Student: The target is a histidine kinase from Pelagibaculum spongiae, possibly just one domain of it: MHMIGQSEMQHLDNEVLDELQDIMGKDFSLLISTFVSDSLHRFESMRDHWVAGDMVALSRDVHSLKGSSSNVGAVSLSEFCQQLEVQVKAGEMDSIEMILDMIGKERSTVCQLMEVFL

The starting minibinder is: DDEEEDLFYSILSIIADRLLERAEEQGADDRIKAKARDARRWFENSPLDPDTFVAFFRLLRKILKELKRAQ

Co-folded model of the target and the binder:
Amino acid sequence: MHMIGQSEMQHLDNEVLDELQDIMGKDFSLLISTFVSDSLHRFESMRDHWVAGDMVALSRDVHSLKGSSSNVGAVSLSEFCQQLEVQVKAGEMDSIEMILDMIGKERSTVCQLMEVFL
Amino acid sequence: DDEEEDLFYSILSIIADRLLERAEEQGADDRIKAKARDARRWFENSPLDPDTFVAFFRLLRKILKELKRAQ
Repeated sequence: MHMIGQSEMQHLDNEVLDELQDIMGKDFSLLISTFVSDSLHRFESMRDHWVAGDMVALSRDVHSLKGSSSNVGAVSLSEFCQQLEVQVKAGEMDSIEMILDMIGKERSTVCQLMEVFL
Repeated sequence: DDEEEDLFYSILSIIADRLLERAEEQGADDRIKAKARDARRWFENSPLDPDTFVAFFRLLRKILKELKRAQ
């Protein structure tokens, strides 16, 4: 179900998820649980690197989360990761905390929605 | 960072096996089956990290689309 406040953005691309479920069969839940765990650890790492001022590690982490989110159909999460990656690479520090908060909230929403597959 | 758990490696192996099984079950041509076997070999030799996971899913989806077009 789309959030009205995000216009036509969606949390999950069901076509991507249907394709993955088709190929994975009974192992689809393992894929989902791995994404849930990995995305949490990656997000925690991103926040730690931001606090430590390690922009290279932050950029690497957000690039990885962007890709994995895109591959499992977490489209809004992937777009927020893209926004963060752009700001980090541009050296624009003022917006990073806000975008990190957006990523954290969207990750939580995505993982809650994905519980139906566990 | 490259301390990704053995679970990621196990998932990569399962995905590769399922893709090859799908290709063989539908009688895909040798080129598509070779792509599936090469994908499996590649990530068996890759570091356990999220970048490998991302690259693999992109490859999987590409091969799956080829399989669907073939049958």

Tutor: All structures and binding outcomes here are computational predictions, and none has been measured.

Student: If E5R is made, would you expect a stronger or weaker binder?

Tutor: Neither; predicted binding is comparable. Position 5, in the binder's first helix, makes no lasting target contact with either charge. Binder Glu4 loses its salt bridge to target Arg42 at no apparent cost. The starting design remains the incumbent.

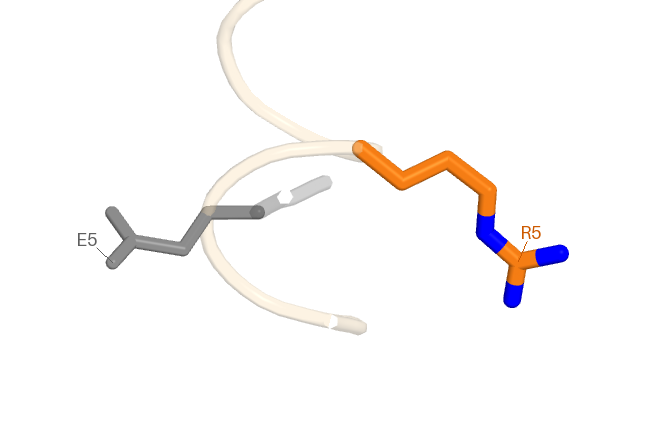
E5R has no target residue near enough to draw; close-ups show old side chains in gray, new ones in orange and target residues in blue. These views use one predicted model apiece and draw its polar contacts as dashes; the text follows the consensus of the predictions, so the two can differ.

Student: Is D51H likely to make the binder stickier?

Tutor: No, likely less sticky, so it is dropped. Asp51, in the binder's third helix, only grazes target His63, yet with histidine there the complex cannot be modelled reliably. So faint a contact doesn't explain the loss.

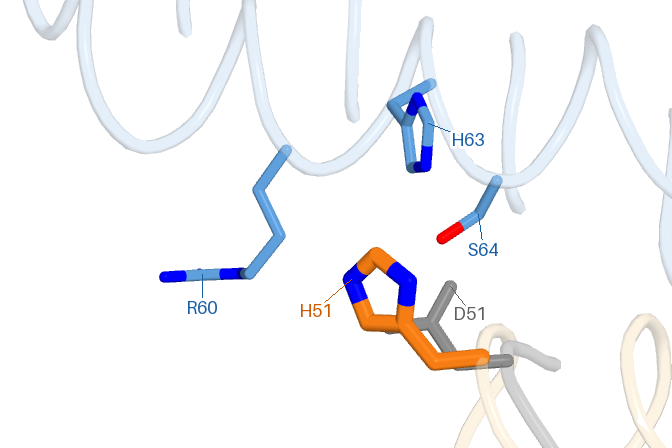
D51H is overlaid on the earlier pose, with target Arg60, His63 and Ser64.

Student: Does V54N make it bind better?

Tutor: No, predicted binding stays about the same. Valine and asparagine both rest against target Gly67 from the third helix, suggesting that this spot accepts a small side chain of either polarity. The incumbent stays.

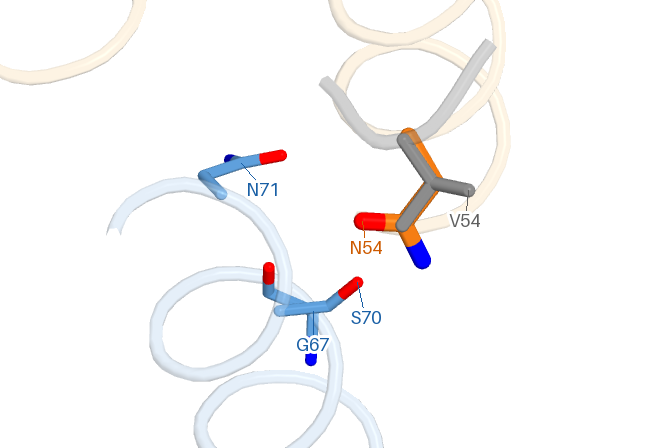
V54N is shown with target Gly67, Ser70 and Asn71.

Student: Would R58S give a stronger or weaker binder?

Tutor: Neither, by prediction. Binder Arg58 has no consistent partner, and serine merely brushes target Asn71. Little seems to depend on this side chain, and the substitution is not kept.

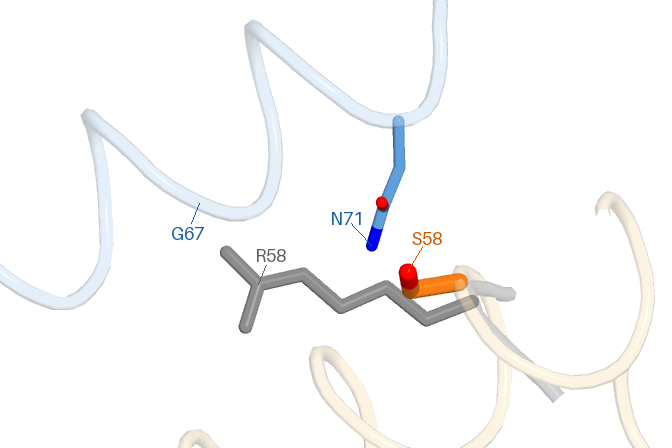
R58S is shown with target Gly67 and Asn71.

Student: Is K68R likely to make it stickier?

Tutor: Yes, likely stickier. Lys68, late in the binder's third helix, forms a salt bridge with target Asp22. Arginine keeps it, lies against that residue and also pairs with target Asp18. Its broad, positively charged tip probably spans this acidic patch better. This design becomes the incumbent.

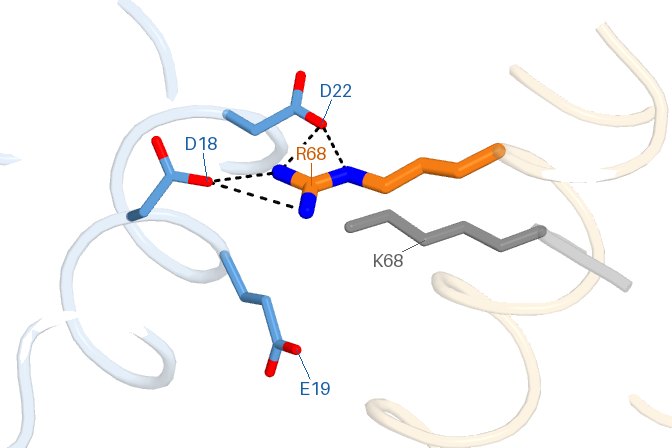
K68R is shown with target Asp18, Glu19 and Asp22.

Student: Does F8W improve binding?

Tutor: Yes, predicted binding goes up greatly. Phe8, in the binder's first helix, sits against target Phe35, Asp38 and Ser68. Tryptophan keeps those neighbours, reaches Leu31 and Thr34, and hydrogen-bonds to Asp38. A larger ring with an NH donor plausibly suits a greasy surface edged by an acid. Some contacts shift elsewhere, with binder Ile11 gaining target Leu30. Trp8 joins Arg68 in the incumbent.

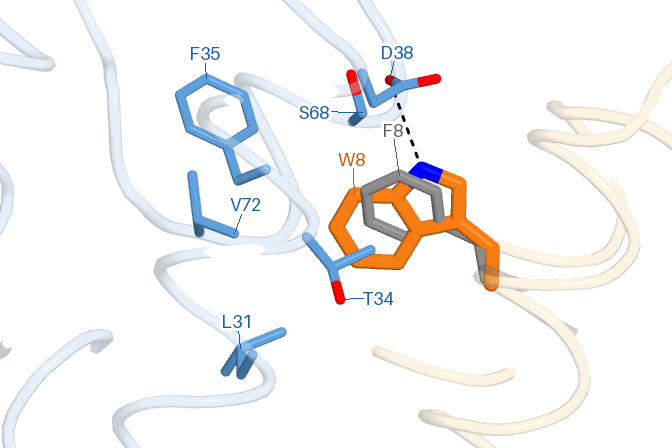
F8W is shown with target Leu31, Thr34, Phe35, Asp38, Ser68 and Val72.

Student: With I11A, do you expect stronger or weaker binding?

Tutor: Much weaker, in the prediction. Binder Ile11, a turn along from Trp8, nestles against target Leu30, Leu31 and Thr34. Alanine only skims Met24 and Leu31, probably leaving a hydrophobic patch poorly covered. Isoleucine stays.

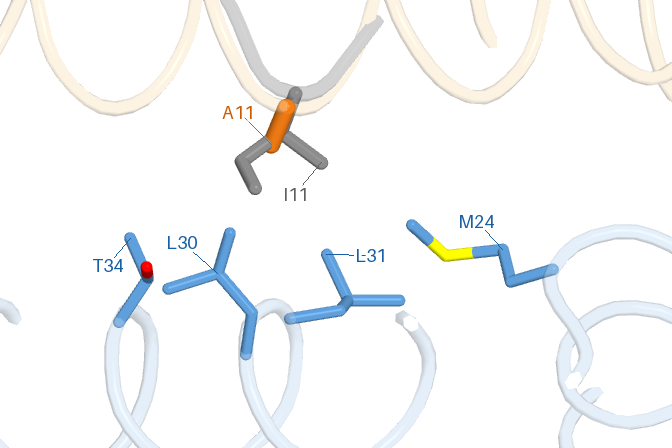
I11A is shown with target Met24, Leu30, Leu31 and Thr34.

Student: Are I14E, I15A and R68E together likely to make it stickier?

Tutor: No, likely far less sticky. Binder Glu14 puts a negative charge near target Asp27, and Ala15 gives up most of isoleucine's contact with target Ile23 and Met24. Binder Glu68 trades the salt bridges to Asp18 and Asp22 for a like charge beside Asp22. Repulsion and lost packing could both contribute, but the blame cannot be divided. None is kept.

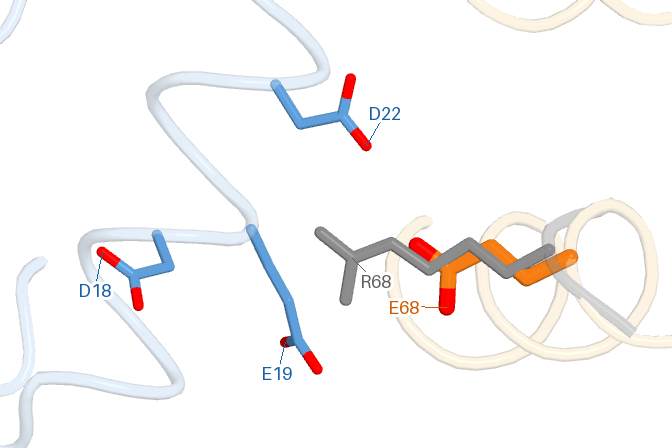
R68E is shown with target Asp18, Glu19 and Asp22.

Student: Do D1S, E4I and V54N together make it bind better?

Tutor: Yes, predicted binding goes up. At the binder's tip, Asp1 has no regular partner, while serine lightly meets target His41. Binder Glu4 hydrogen-bonds to His41 but crowds the like-charged Asp38; isoleucine lies against both without that charge. Binder Asn54 still covers target Gly67, now hydrogen-bonding to the backbone of Ser64 and Ser68, and through its own backbone to Asn71.

Relieved repulsion and new hydrogen bonds may both help. However, V54N alone made no difference earlier, and no substitution can be singled out. All three enter the incumbent.

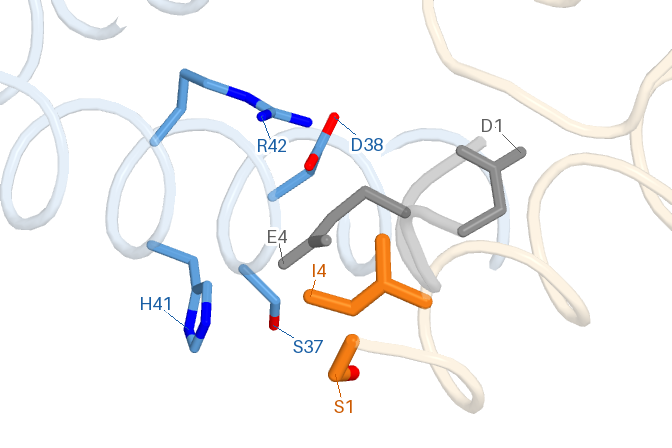
E4I and D1S are shown with target Ser37, Asp38, His41 and Arg42.

Student: Would L19E make a stronger or weaker binder?

Tutor: A far weaker one is predicted. Leu19, in the binder's first helix, leans on target Ile23, and with glutamate no trustworthy bound arrangement emerges. A charge probably suits this hydrophobic contact poorly, and might also disturb the binder's fold. Leucine stays.

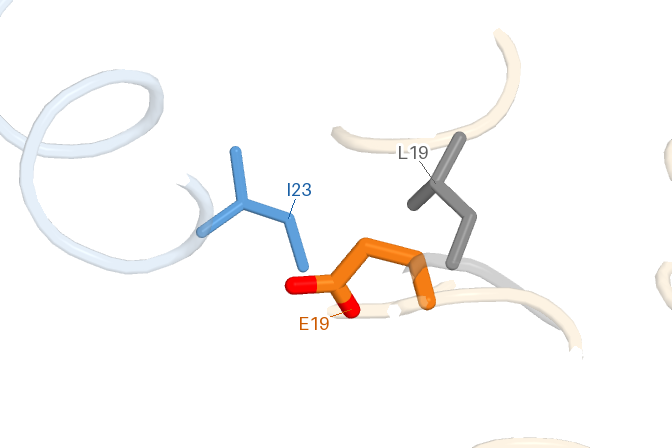
L19E is overlaid on the earlier pose, with target Ile23.

Student: Are L7Q, I15M and P50G likely to make it stickier?

Tutor: No, likely unchanged. Binder Gln7 loosens leucine's contact with target Thr34, while Met15 extends beyond target Met24 to Leu20 and Ile23. Binder position 50 stays at the fringe of target Arg42 and Ser64 as either proline or glycine. Gains and losses may cancel, or each may be minor. The incumbent holds.

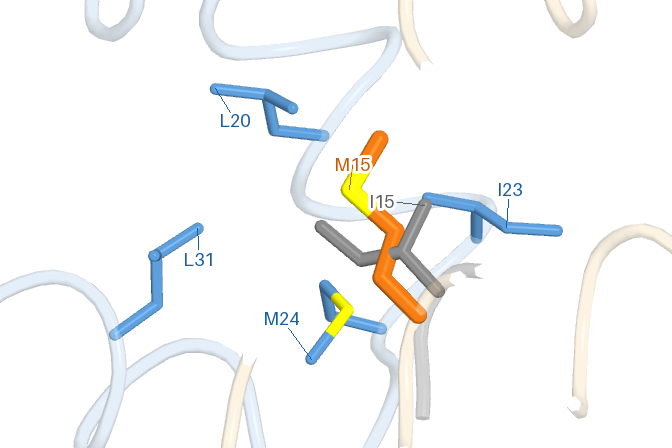
I15M is shown with target Leu20, Ile23, Met24 and Leu31.

Student: Do I4Y, I15Y and K65N improve binding?

Tutor: No, it is predicted to bind worse. Binder Tyr4 adds target Ser37 to Asp38 and His41, and Tyr15 adds target Leu20 and Ile23 to Met24. Binder Asn65 loses lysine's salt bridge to target Glu19. The rings may fit awkwardly or the lost charge may matter; either way, touching more residues is no guarantee of improvement. All are dropped.

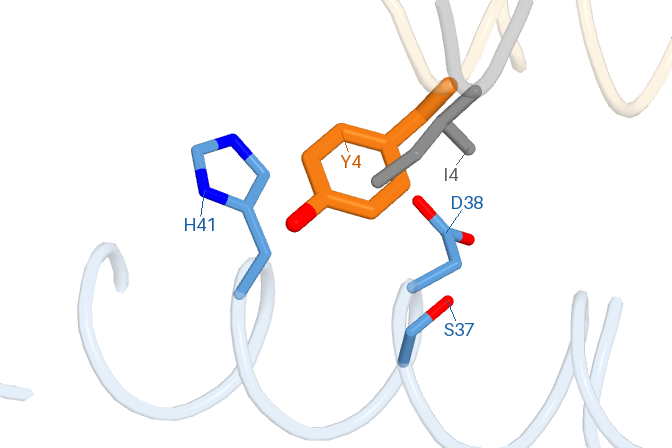
I4Y is shown with target Ser37, Asp38 and His41.

Student: With R22V, R61T and R68N, is the binder stronger or weaker?

Tutor: Neither; the prediction is comparable. Binder Val22 keeps target Ile23 but loses arginine's salt bridge and backbone hydrogen bond to Asp22. Binder Thr61 gives up target Val16, Ser70 and Asn71, just reaching Leu20. Binder Asn68 replaces its Asp22 salt bridge with a hydrogen bond to Glu19. Meanwhile, binder Trp8 and Phe57 gain contact with target Leu31, which may compensate. The incumbent keeps its arginines.

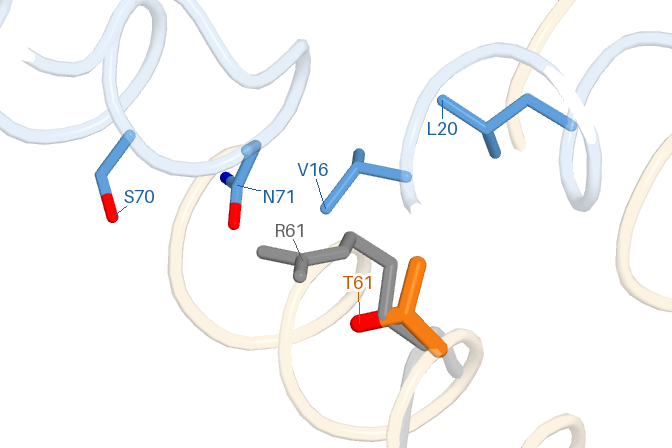
R61T is shown with target Val16, Leu20, Ser70 and Asn71.

Student: Is R22E likely to make it stickier?

Tutor: No, likely unchanged, although binder position 22 loses its hold on target Asp22 and Ile23 and now sets like charges together. Binder Ile11 and Ile14 gain contacts with target Met24 and Asp27, respectively. Given the valine result too, the salt bridge from position 22 seems dispensable. The substitution is not adopted.

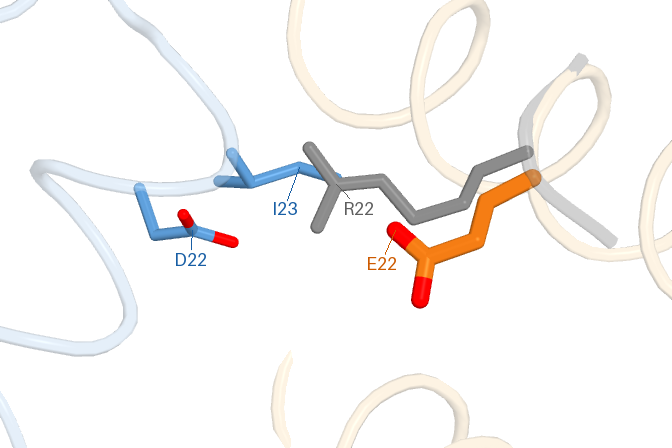
R22E is shown with target Asp22 and Ile23.

Student: Do I11V, N54I and K65R make it bind better?

Tutor: No, predicted binding stays about the same. Binder Val11 loses target Thr34 but keeps Leu30 and Leu31, perhaps retaining bulk that alanine lacks. Binder Ile54 sits against target Ser64 and Gly67, keeping the backbone bond to Asn71 but losing asparagine's other hydrogen bonds. Binder Arg65 only grazes target Glu19, where lysine forms a salt bridge. Those polar links appear nonessential in this combination. The incumbent stands.

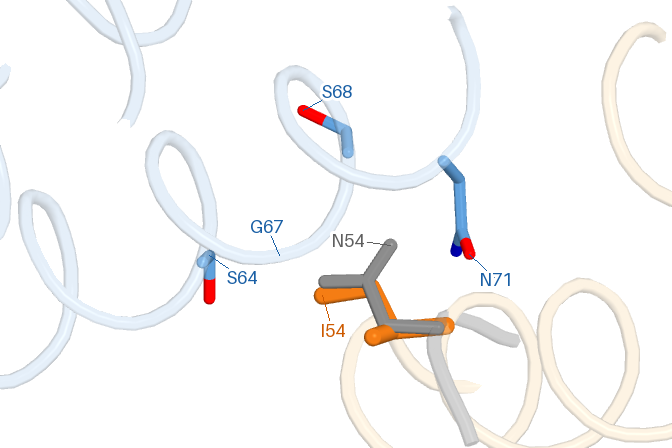
N54I is shown with target Ser64, Gly67, Ser68 and Asn71.

Student: Would F57V give a stronger or weaker binder?

Tutor: Weaker, according to the prediction. From the binder's third helix, Phe57 covers target Leu20, Asn71 and Val72, whereas valine reaches only Asn71. Binder Trp8 picks up contacts, but apparently cannot make up for the missing ring. Phenylalanine stays.

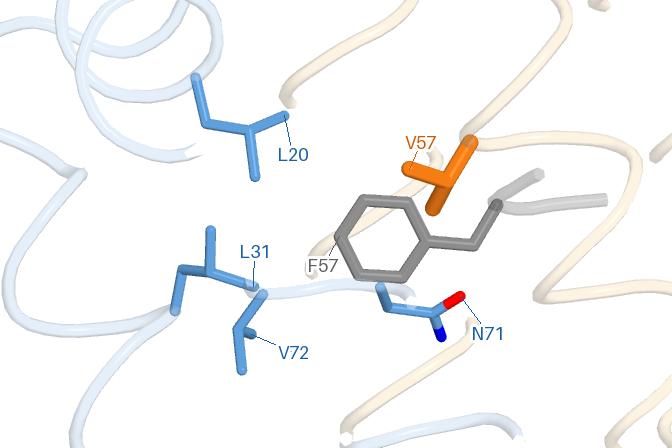
F57V is shown with target Leu20, Leu31, Asn71 and Val72.

Student: Which design is best overall?

Tutor: The one carrying D1S, E4I, F8W, V54N and K68R. It has a confidently modelled interface and is predicted to bind far better than the start: SDEIEDLWYSILSIIADRLLERAEEQGADDRIKAKARDARRWFENSPLDPDTFNAFFRLLRKILKELRRAQ

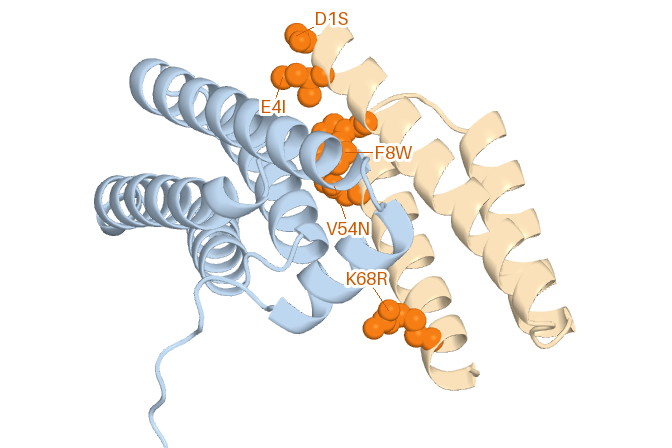
The final complex shows the target in pale blue and the binder in pale orange, with side chains that differ from the start as orange spheres.

Student: What does this target want from a binder?

Tutor: The predictions favor hydrophobic coverage from the binder's first and third helices. That means tryptophan at 8, against target Thr34 and Phe35 and hydrogen-bonded to Asp38; a branched hydrophobe at 11, over Leu30 and Leu31; leucine at 19, against Ile23; and an aromatic ring at 57, over Leu20 and Val72.

Arginine at binder position 68 is favored over lysine beside target Asp22, though asparagine passes in one combination. Evidence from combined substitutions also supports isoleucine at 4 and isoleucine or methionine at 15. Positions 5, 22, 54 and 58 look tolerant.

The predictions argue against alanine at binder position 11, valine at 57, glutamate at 19 and histidine at 51. Less certainly, they discourage tyrosines at 4 and 15, and acids at 14 and 68, which face the target's aspartates.